The target is DUF3861 domain-containing protein.

Target sequence: MSYRYRITIEKLGPLQSHRQEEESLQFCADNHDPLLEIVKAIRAKRLLDMDRSASLAIGLKLLGEIVLEKRKDPLFAPLVLPIRNFTQQLKSLEPVSNTTKP

Starting antibody Fv, with heavy (HC) and light (LC) chains each numbered sequentially: VH: EVQLVESGGGLVQPGRSLRLSCTASGFTLSKYNMDWVRQAPGKGLEWVAEIGKTPYTIHTEYAESVKGRFTISRDDSKSIVYLQMNSLRTEDTALYYCTREAYDFERRSSLLAMDVWGKGTTVTVSS VL: DIQMTQSPSSVSASVGDRVTITCRASQSVLRFVNWYQQKPGKAPKLLIYKASTLFSGVPSRFSGSGSGTDFTLTISSLQPEDFASYFCQQDLLTPYTFGGGTKVEME

Backbone model:
Amino acid sequence: MSYRYRITIEKLGPLQSHRQEEESLQFCADNHDPLLEIVKAIRAKRLLDMDRSASLAIGLKLLGEIVLEKRKDPLFAPLVLPIRNFTQQLKSLEPVSNTTKP
Amino acid sequence: EVQLVESGGGLVQPGRSLRLSCTASGFTLSKYNMDWVRQAPGKGLEWVAEIGKTPYTIHTEYAESVKGRFTISRDDSKSIVYLQMNSLRTEDTALYYCTREAYDFERRSSLLAMDVWGKGTTVTVSS
Amino acid sequence: DIQMTQSPSSVSASVGDRVTITCRASQSVLRFVNWYQQKPGKAPKLLIYKASTLFSGVPSRFSGSGSGTDFTLTISSLQPEDFASYFCQQDLLTPYTFGGGTKVEME
Repeated sequence: MSYRYRITIEKLGPLQSHRQEEESLQFCADNHDPLLEIVKAIRAKRLLDMDRSASLAIGLKLLGEIVLEKRKDPLFAPLVLPIRNFTQQLKSLEPVSNTTKP
Repeated sequence: EVQLVESGGGLVQPGRSLRLSCTASGFTLSKYNMDWVRQAPGKGLEWVAEIGKTPYTIHTEYAESVKGRFTISRDDSKSIVYLQMNSLRTEDTALYYCTREAYDFERRSSLLAMDVWGKGTTVTVSS
Repeated sequence: DIQMTQSPSSVSASVGDRVTITCRASQSVLRFVNWYQQKPGKAPKLLIYKASTLFSGVPSRFSGSGSGTDFTLTISSLQPEDFASYFCQQDLLTPYTFGGGTKVEME
């Protein structure tokens, strides 16, 4: 495994919460890909805003790793090709850097 | 000592049947996916069949050339994998290897690469 | 089915040479390529899995690289025991197809 990440999800909550206590979840995820660089690459494509690009990138890579690891399990097997094909199509989009003005 | 020993090969006429056995020792068969791979004389390797097991199901897969004619099965209590070969053809002539897929104990998943091979058993289909 | 096209079919080499063998998949297999070594009269042995991960006990002169459709096995300095046939295999999808093999022979 090439990279190990700690992923933290913090519930920011609705404004009705007057306490500063925040619910959070932490877990480790291993991935053969450099996730932070992939987030930057997807953001550069301008398909989505910054936060949704990060969500797509992280969601896709985390799900994809489990699907590939379990590709013989009938629950996961049907997702192997759709995820591979979507990822290839997403990577083929050109970054939108030449159209932006300073 | 981790070992796979195949048996049941022989000379048969086209259209007949054979049952190959693969006896596993030195490891717990039920934890592993197992495969049959064949090699025709002077030729390359051809994957034939896989039998895998999850806590919820047993799955089998076959090469198109043998689908409907061959059946892979396992008896984990006896540590044996079988290949039932029906309607044999001359192109089924090969050395048949039993193989074990490597297992990642930390992730509790198969690596699918074949880390243990038997010596093989020869099947000759000829008139 | 995913075809694995392996080249060259044979190579003549001397001890100490760098040997490179390639394998091309007919569609992307991501990183899911294995390499095996087979000596005459013997069963294959696993060398590399997931394109570049060296199997336990395999000498470090063996290395693998690639992803997608193009994969390479390299022997950095050929040893006498390395004269053998080498096979790639994809294991992304059934059938788990093998390449046609490369025979590495003494020059």

All structures and binding outcomes here are computed predictions, and none is measured.

Problem: Should the variant with HC L111D and LC F32D be considered a downgrade from the starting design?

Solution: Yes, a large predicted downgrade. LC F32 originally rests against target L68 and R71, while HC L111 only grazes R71. The variant cannot be placed reliably, but putting a carboxylate against a hydrophobic leucine is a plausible cost. The start remains the running best.

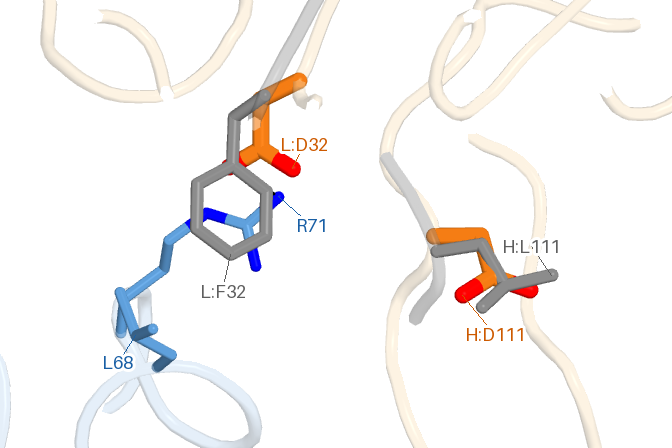
LC F32D and HC L111D beside target L68 and R71, with old side chains gray, new ones orange and target residues blue. Throughout, dashed lines are the polar contacts of just the one model drawn; the description keeps to bonds found in a majority of the models.

Problem: What do LC S28A and LC L93N mean for target engagement?

Solution: Probably much weaker engagement, so neither is kept. The LC S28 backbone hydrogen-bonds to target R84, and LC L93 lies against target L81. The new contacts are uncertain. Alanine retains the backbone groups, so polar asparagine is the likelier culprit, though the trial does not separate them.

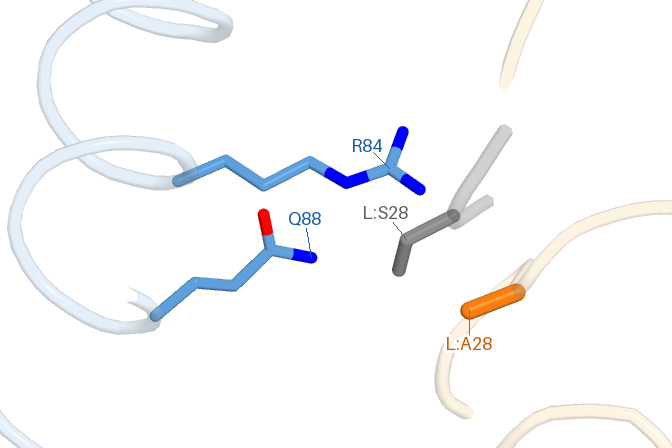
LC S28A with target R84 and Q88.

Problem: Tighter or looser binding after HC R108T, LC F32M and LC D91R?

Solution: Far looser, by prediction, and the start stands. There, the HC R108 backbone bonds to target K70, LC F32 contacts target L68 and R71, and LC D91 holds R71 through a salt bridge and a backbone hydrogen bond. No dependable binding geometry emerges, but arginine at LC 91 could repel R71.

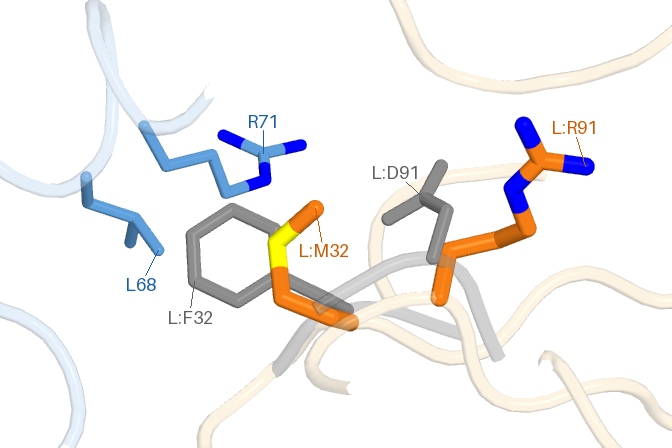
LC F32M and LC D91R with target L68 and R71.

Problem: Do HC S110K and LC D91W give the target a stronger partner than the running best?

Solution: No, a much weaker one is predicted, and both are dropped. HC S110 only brushes target E69, whereas LC D91 pairs with target R71. The variant's placement is unresolved, but tryptophan cannot supply that charge pairing, and either larger side chain might crowd the interface.

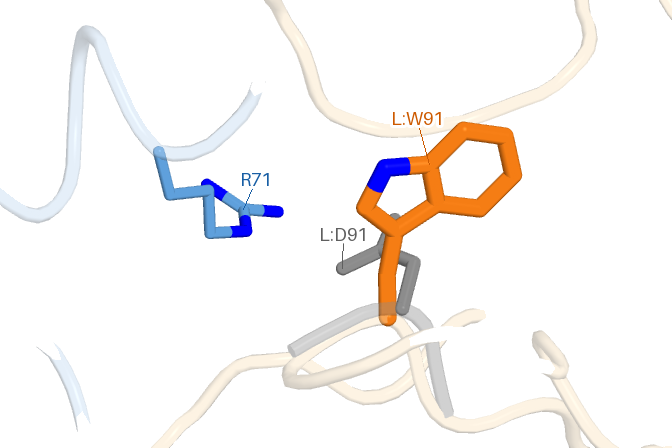
LC D91W with target R71, overlaid on the earlier design's pose.

Problem: Is the variant with HC R107W and LC F32L a downgrade?

Solution: Yes, a severe predicted downgrade, leaving the start in place. HC R107 forms a salt bridge with target D30 and leans on target E69. Tryptophan removes the positive charge facing these acids, while leucine removes the LC ring beside target L68 and R71. Either could matter, and the new contacts are unknown.

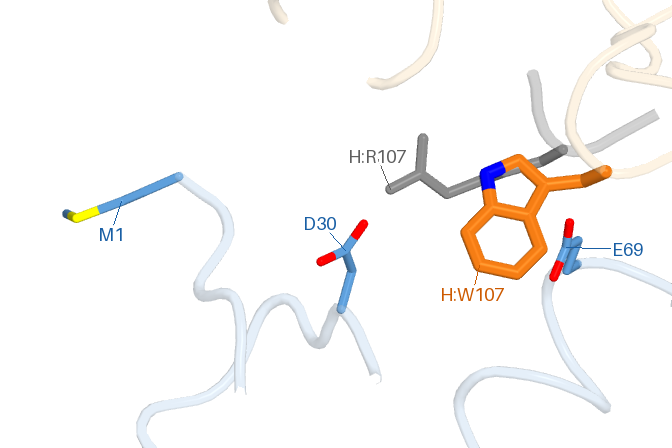
HC R107W with target M1, D30 and E69.

Problem: How do HC E50K, LC S28V and LC L30I affect engagement?

Solution: They probably weaken it greatly, and none carries forward. HC E50 pairs with target K72, the LC S28 backbone bonds to target R84, and LC L30 touches target L68 and R84. With no trustworthy model of the variant complex, repulsion between HC K50 and target K72 is only a reasonable guess.

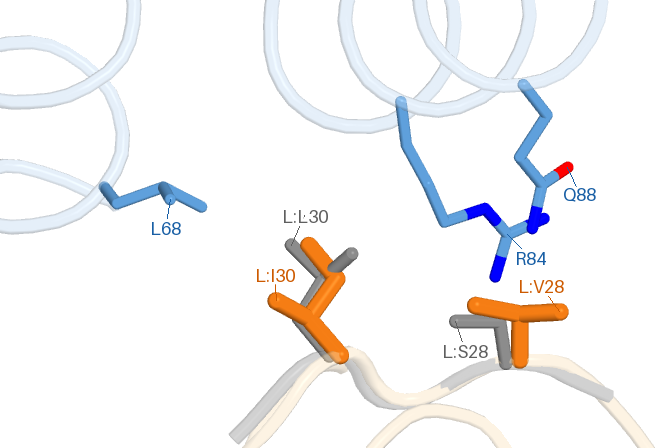
LC L30I and LC S28V with target L68, R84 and Q88, overlaid on the earlier design's pose.

Problem: Tighter or looser after HC T57L, HC R107Y and LC L92D?

Solution: Much looser binding is expected, so the start stays. HC T57 meets target P74, HC R107 meets target D30 and E69, and LC L92 meets target V80. Where the variant sits is unclear. Losing a salt bridge and placing charge against a valine are both possible penalties.

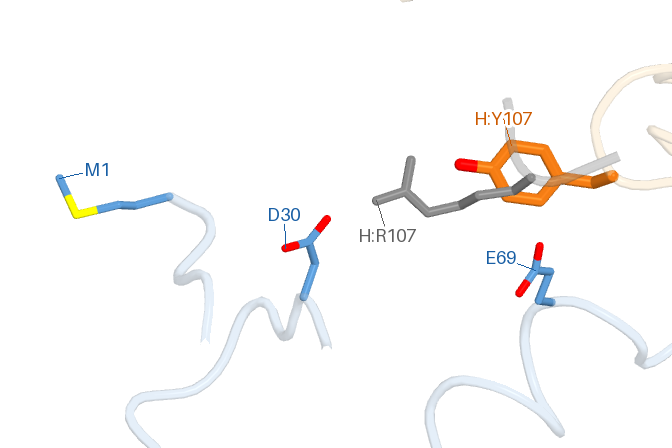
HC R107Y with target M1, D30 and E69.

Problem: Do LC S28T, LC F32L and LC L92K make a stronger partner?

Solution: No, a far weaker one in the prediction, and all are discarded. The original residues contact target R84, the L68 and R71 pair, and V80, respectively. Their replacements cannot be located with confidence, but lysine would bring positive charge to a nonpolar contact near target arginines.

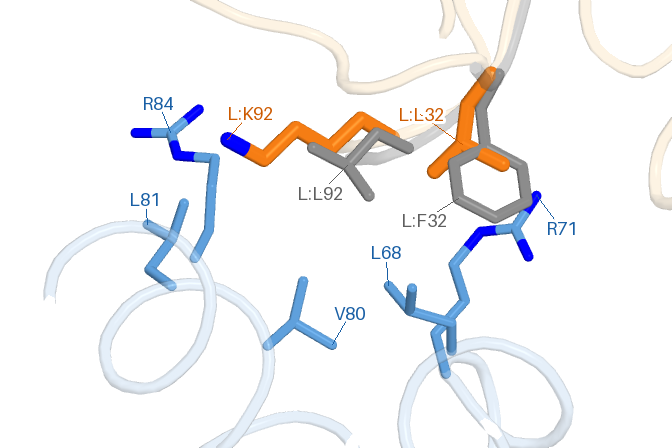
LC L92K and LC F32L with target L68, R71, V80, L81 and R84, overlaid on the earlier design's pose.

Problem: Should HC Y103R with LC L93V count as a downgrade?

Solution: No, a predicted upgrade, and it becomes the running best. Leucine at LC 93 touches target L81, while valine touches both V80 and L81, suggesting that a compact hydrophobe suits this helical patch. HC 103 makes no lasting contact before or after, though its contribution cannot be excluded. Elsewhere, HC H59 gains a hydrogen bond to the target K72 backbone and contact with P74, while LC R31 loses its salt bridge to target E65.

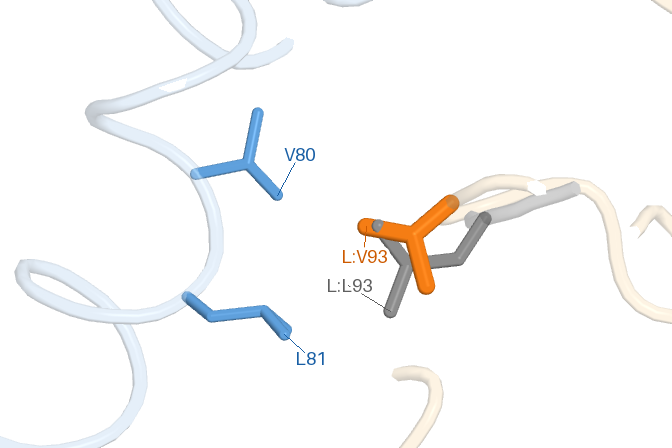
LC L93V with target V80 and L81.

Problem: What consequence do LC R31Y and LC Y96D have for engagement?

Solution: Probably stronger engagement, and both carry forward. Tyrosine at LC 31 still lies against target H32, without arginine's hydrogen bond. LC 96 trades a hydrogen bond and packing with target K72 for a salt bridge. That lysine also gains a hydrogen bond from LC T94 and loses its bridges to HC E50 and HC E101. Aspartate may be a better-placed partner for it, but neither substitution is tested alone.

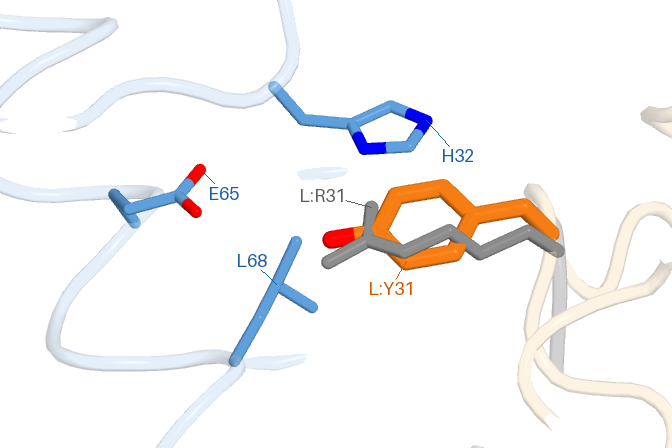
LC R31Y with target H32, E65 and L68.

Problem: Tighter or looser binding after HC R108E, HC S109T and HC L112G?

Solution: Tighter, as modelled, and all three join the running best. HC 108 goes from grazing target K70 to bonding with it through the backbone. HC T109 keeps serine's contact with target E69, adding a hydrogen bond to its backbone and packing against K70. HC G112 largely gives up leucine's contacts with target R71 and K72. The HC L111 backbone now bonds to R71, and K72 regains HC E50 while losing LC T94. Together, the substitutions may let this loop, CDR-H3, settle into better hydrogen-bonding geometry.

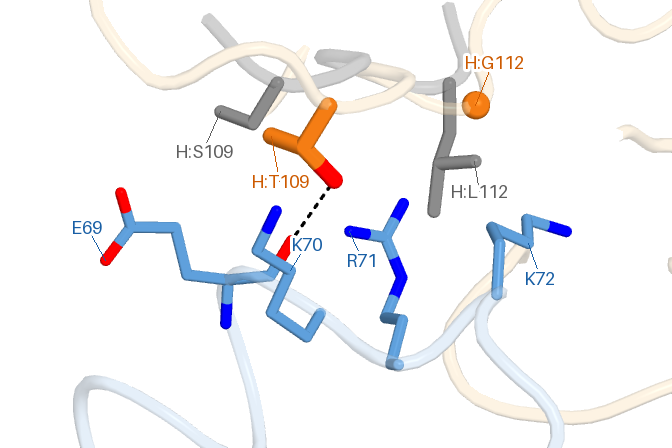
HC S109T and HC L112G with target E69, K70, R71 and K72.

Problem: Do HC H59I and HC T109Q give the target a stronger partner?

Solution: No, a weaker one is predicted, so neither stays. HC 59 still touches target P74, and HC 109 still touches target E69 and K70. However, their respective hydrogen bonds to the backbone of K72 and E69 disappear, suggesting that packing alone is not enough.

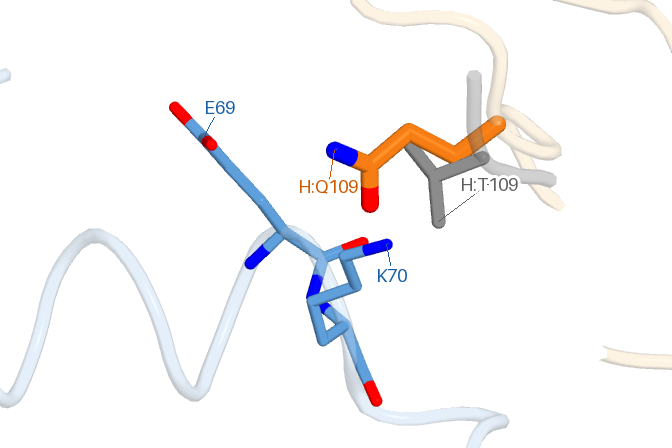
HC T109Q with target E69 and K70.

Problem: Is HC Y56L with LC D96Q a downgrade from the running best?

Solution: No, essentially a lateral move in the prediction, and the running best is unchanged. HC 56 loses its hydrogen bond to target D73, and LC 96 loses its salt bridge to target K72. HC E101 picks up a bridge to that lysine, which may compensate.

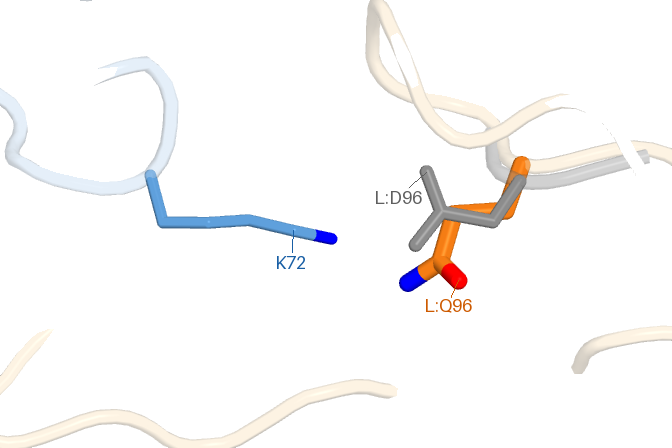
LC D96Q with target K72.

Problem: What happens to engagement with LC F32Y and LC D91W?

Solution: It probably weakens, and both are set aside. Tyrosine preserves the contacts with target L68 and R71. Tryptophan keeps the backbone hydrogen bond to R71 but replaces the salt bridge with packing. Every variant lacking LC D91 fares worse, which points to its charge, although each carries other substitutions.

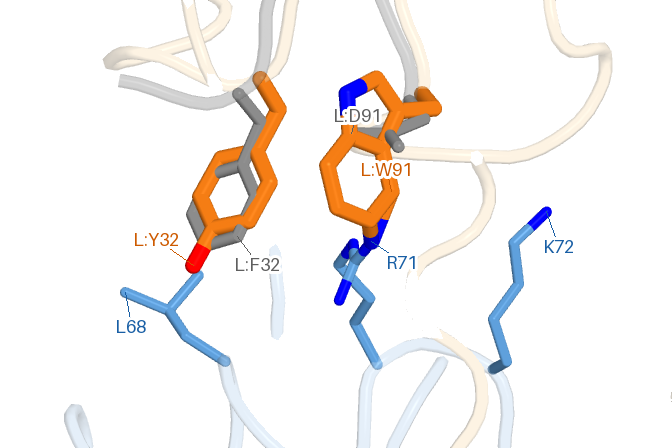
LC F32Y and LC D91W with target L68, R71 and K72.

Problem: Tighter or looser after HC T57V and HC E101Q?

Solution: Neither, really, by prediction, so the running best holds. Before and after, HC 57 only skims target P74 and HC 101 only skims target K72, which may explain the tolerance. A new bond from the LC D91 backbone to K72 brings no evident benefit.

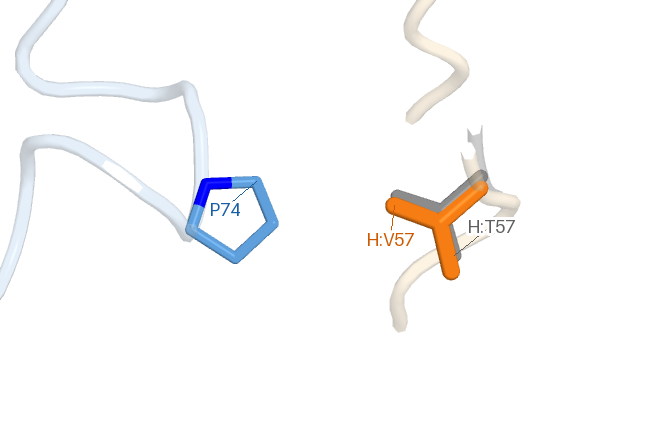
HC T57V with target P74.

Problem: Do HC T54N and LC Y31E yield a stronger partner than the running best?

Solution: No, a weaker one is expected, and neither is adopted. HC T54 rests on target D73, and in the running best LC Y31 both touches and hydrogen-bonds to target H32. Neither replacement keeps a stable contact, so either loss could be responsible.

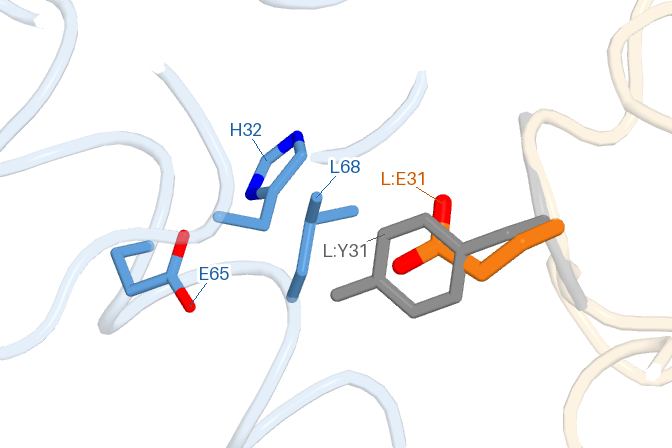
LC Y31E with target H32, E65 and L68.

Problem: Should HC R107T with LC F32M be considered a downgrade?

Solution: No, a predicted lateral move, and the running best remains. HC 107 loses salt bridges to target D30 and E69, and HC T109 loses its bond to the E69 backbone. Methionine preserves the packing against target L68 and R71, and LC Y31 gains contact with L68. The contacts do not fully explain why the losses cost so little.

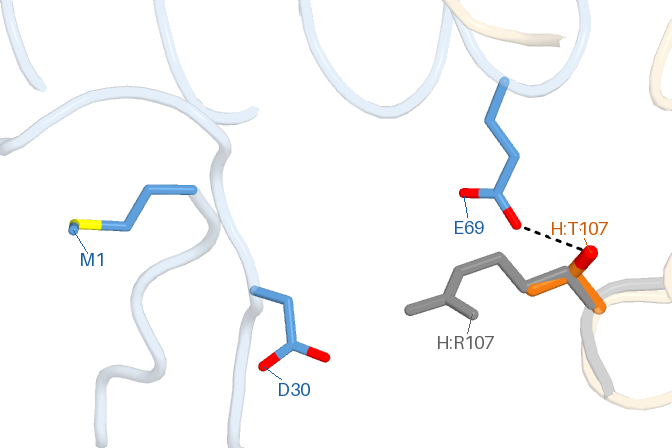
HC R107T with target M1, D30 and E69.

The best design overall comes from trial 11 and is predicted to bind far better than the start. It carries HC Y103R, R108E, S109T and L112G, with LC R31Y, L93V and Y96D.

Final sequence: VH: EVQLVESGGGLVQPGRSLRLSCTASGFTLSKYNMDWVRQAPGKGLEWVAEIGKTPYTIHTEYAESVKGRFTISRDDSKSIVYLQMNSLRTEDTALYYCTREARDFERETSLGAMDVWGKGTTVTVSS VL: DIQMTQSPSSVSASVGDRVTITCRASQSVLYFVNWYQQKPGKAPKLLIYKASTLFSGVPSRFSGSGSGTDFTLTISSLQPEDFASYFCQQDLVTPDTFGGGTKVEME

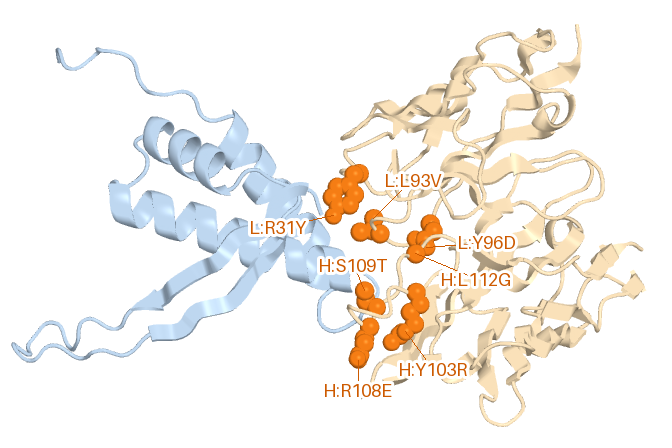
The final complex, with the target pale blue, the binder pale orange and side chains that differ from the start as orange spheres.

The predictions favor a binder that meets target R71 and K72 with acids. LC D91 appears important for R71, while K72 accepts varying partners among HC E50, HC E101 and LC D96. They also favor side chains that hydrogen-bond to the target backbone, as HC H59 and HC T109 do, within a design that has glycine at HC 112 and CDR-H3 backbone bonds to target K70 and R71.

Against target L68, V80 and L81, the preference is for hydrophobic residues at LC 30, 32, 92 and 93. LC Y31 at target H32 and HC T54 at target D73 also look worth keeping, whereas HC R107 seems dispensable in the final setting.

Because substitutions come in groups, the cautions are inferences: avoid positive charge at HC 50 or LC 91, tryptophan at LC 91, glutamate at LC 31, and charged or strongly polar residues at LC 32, 92 and 93.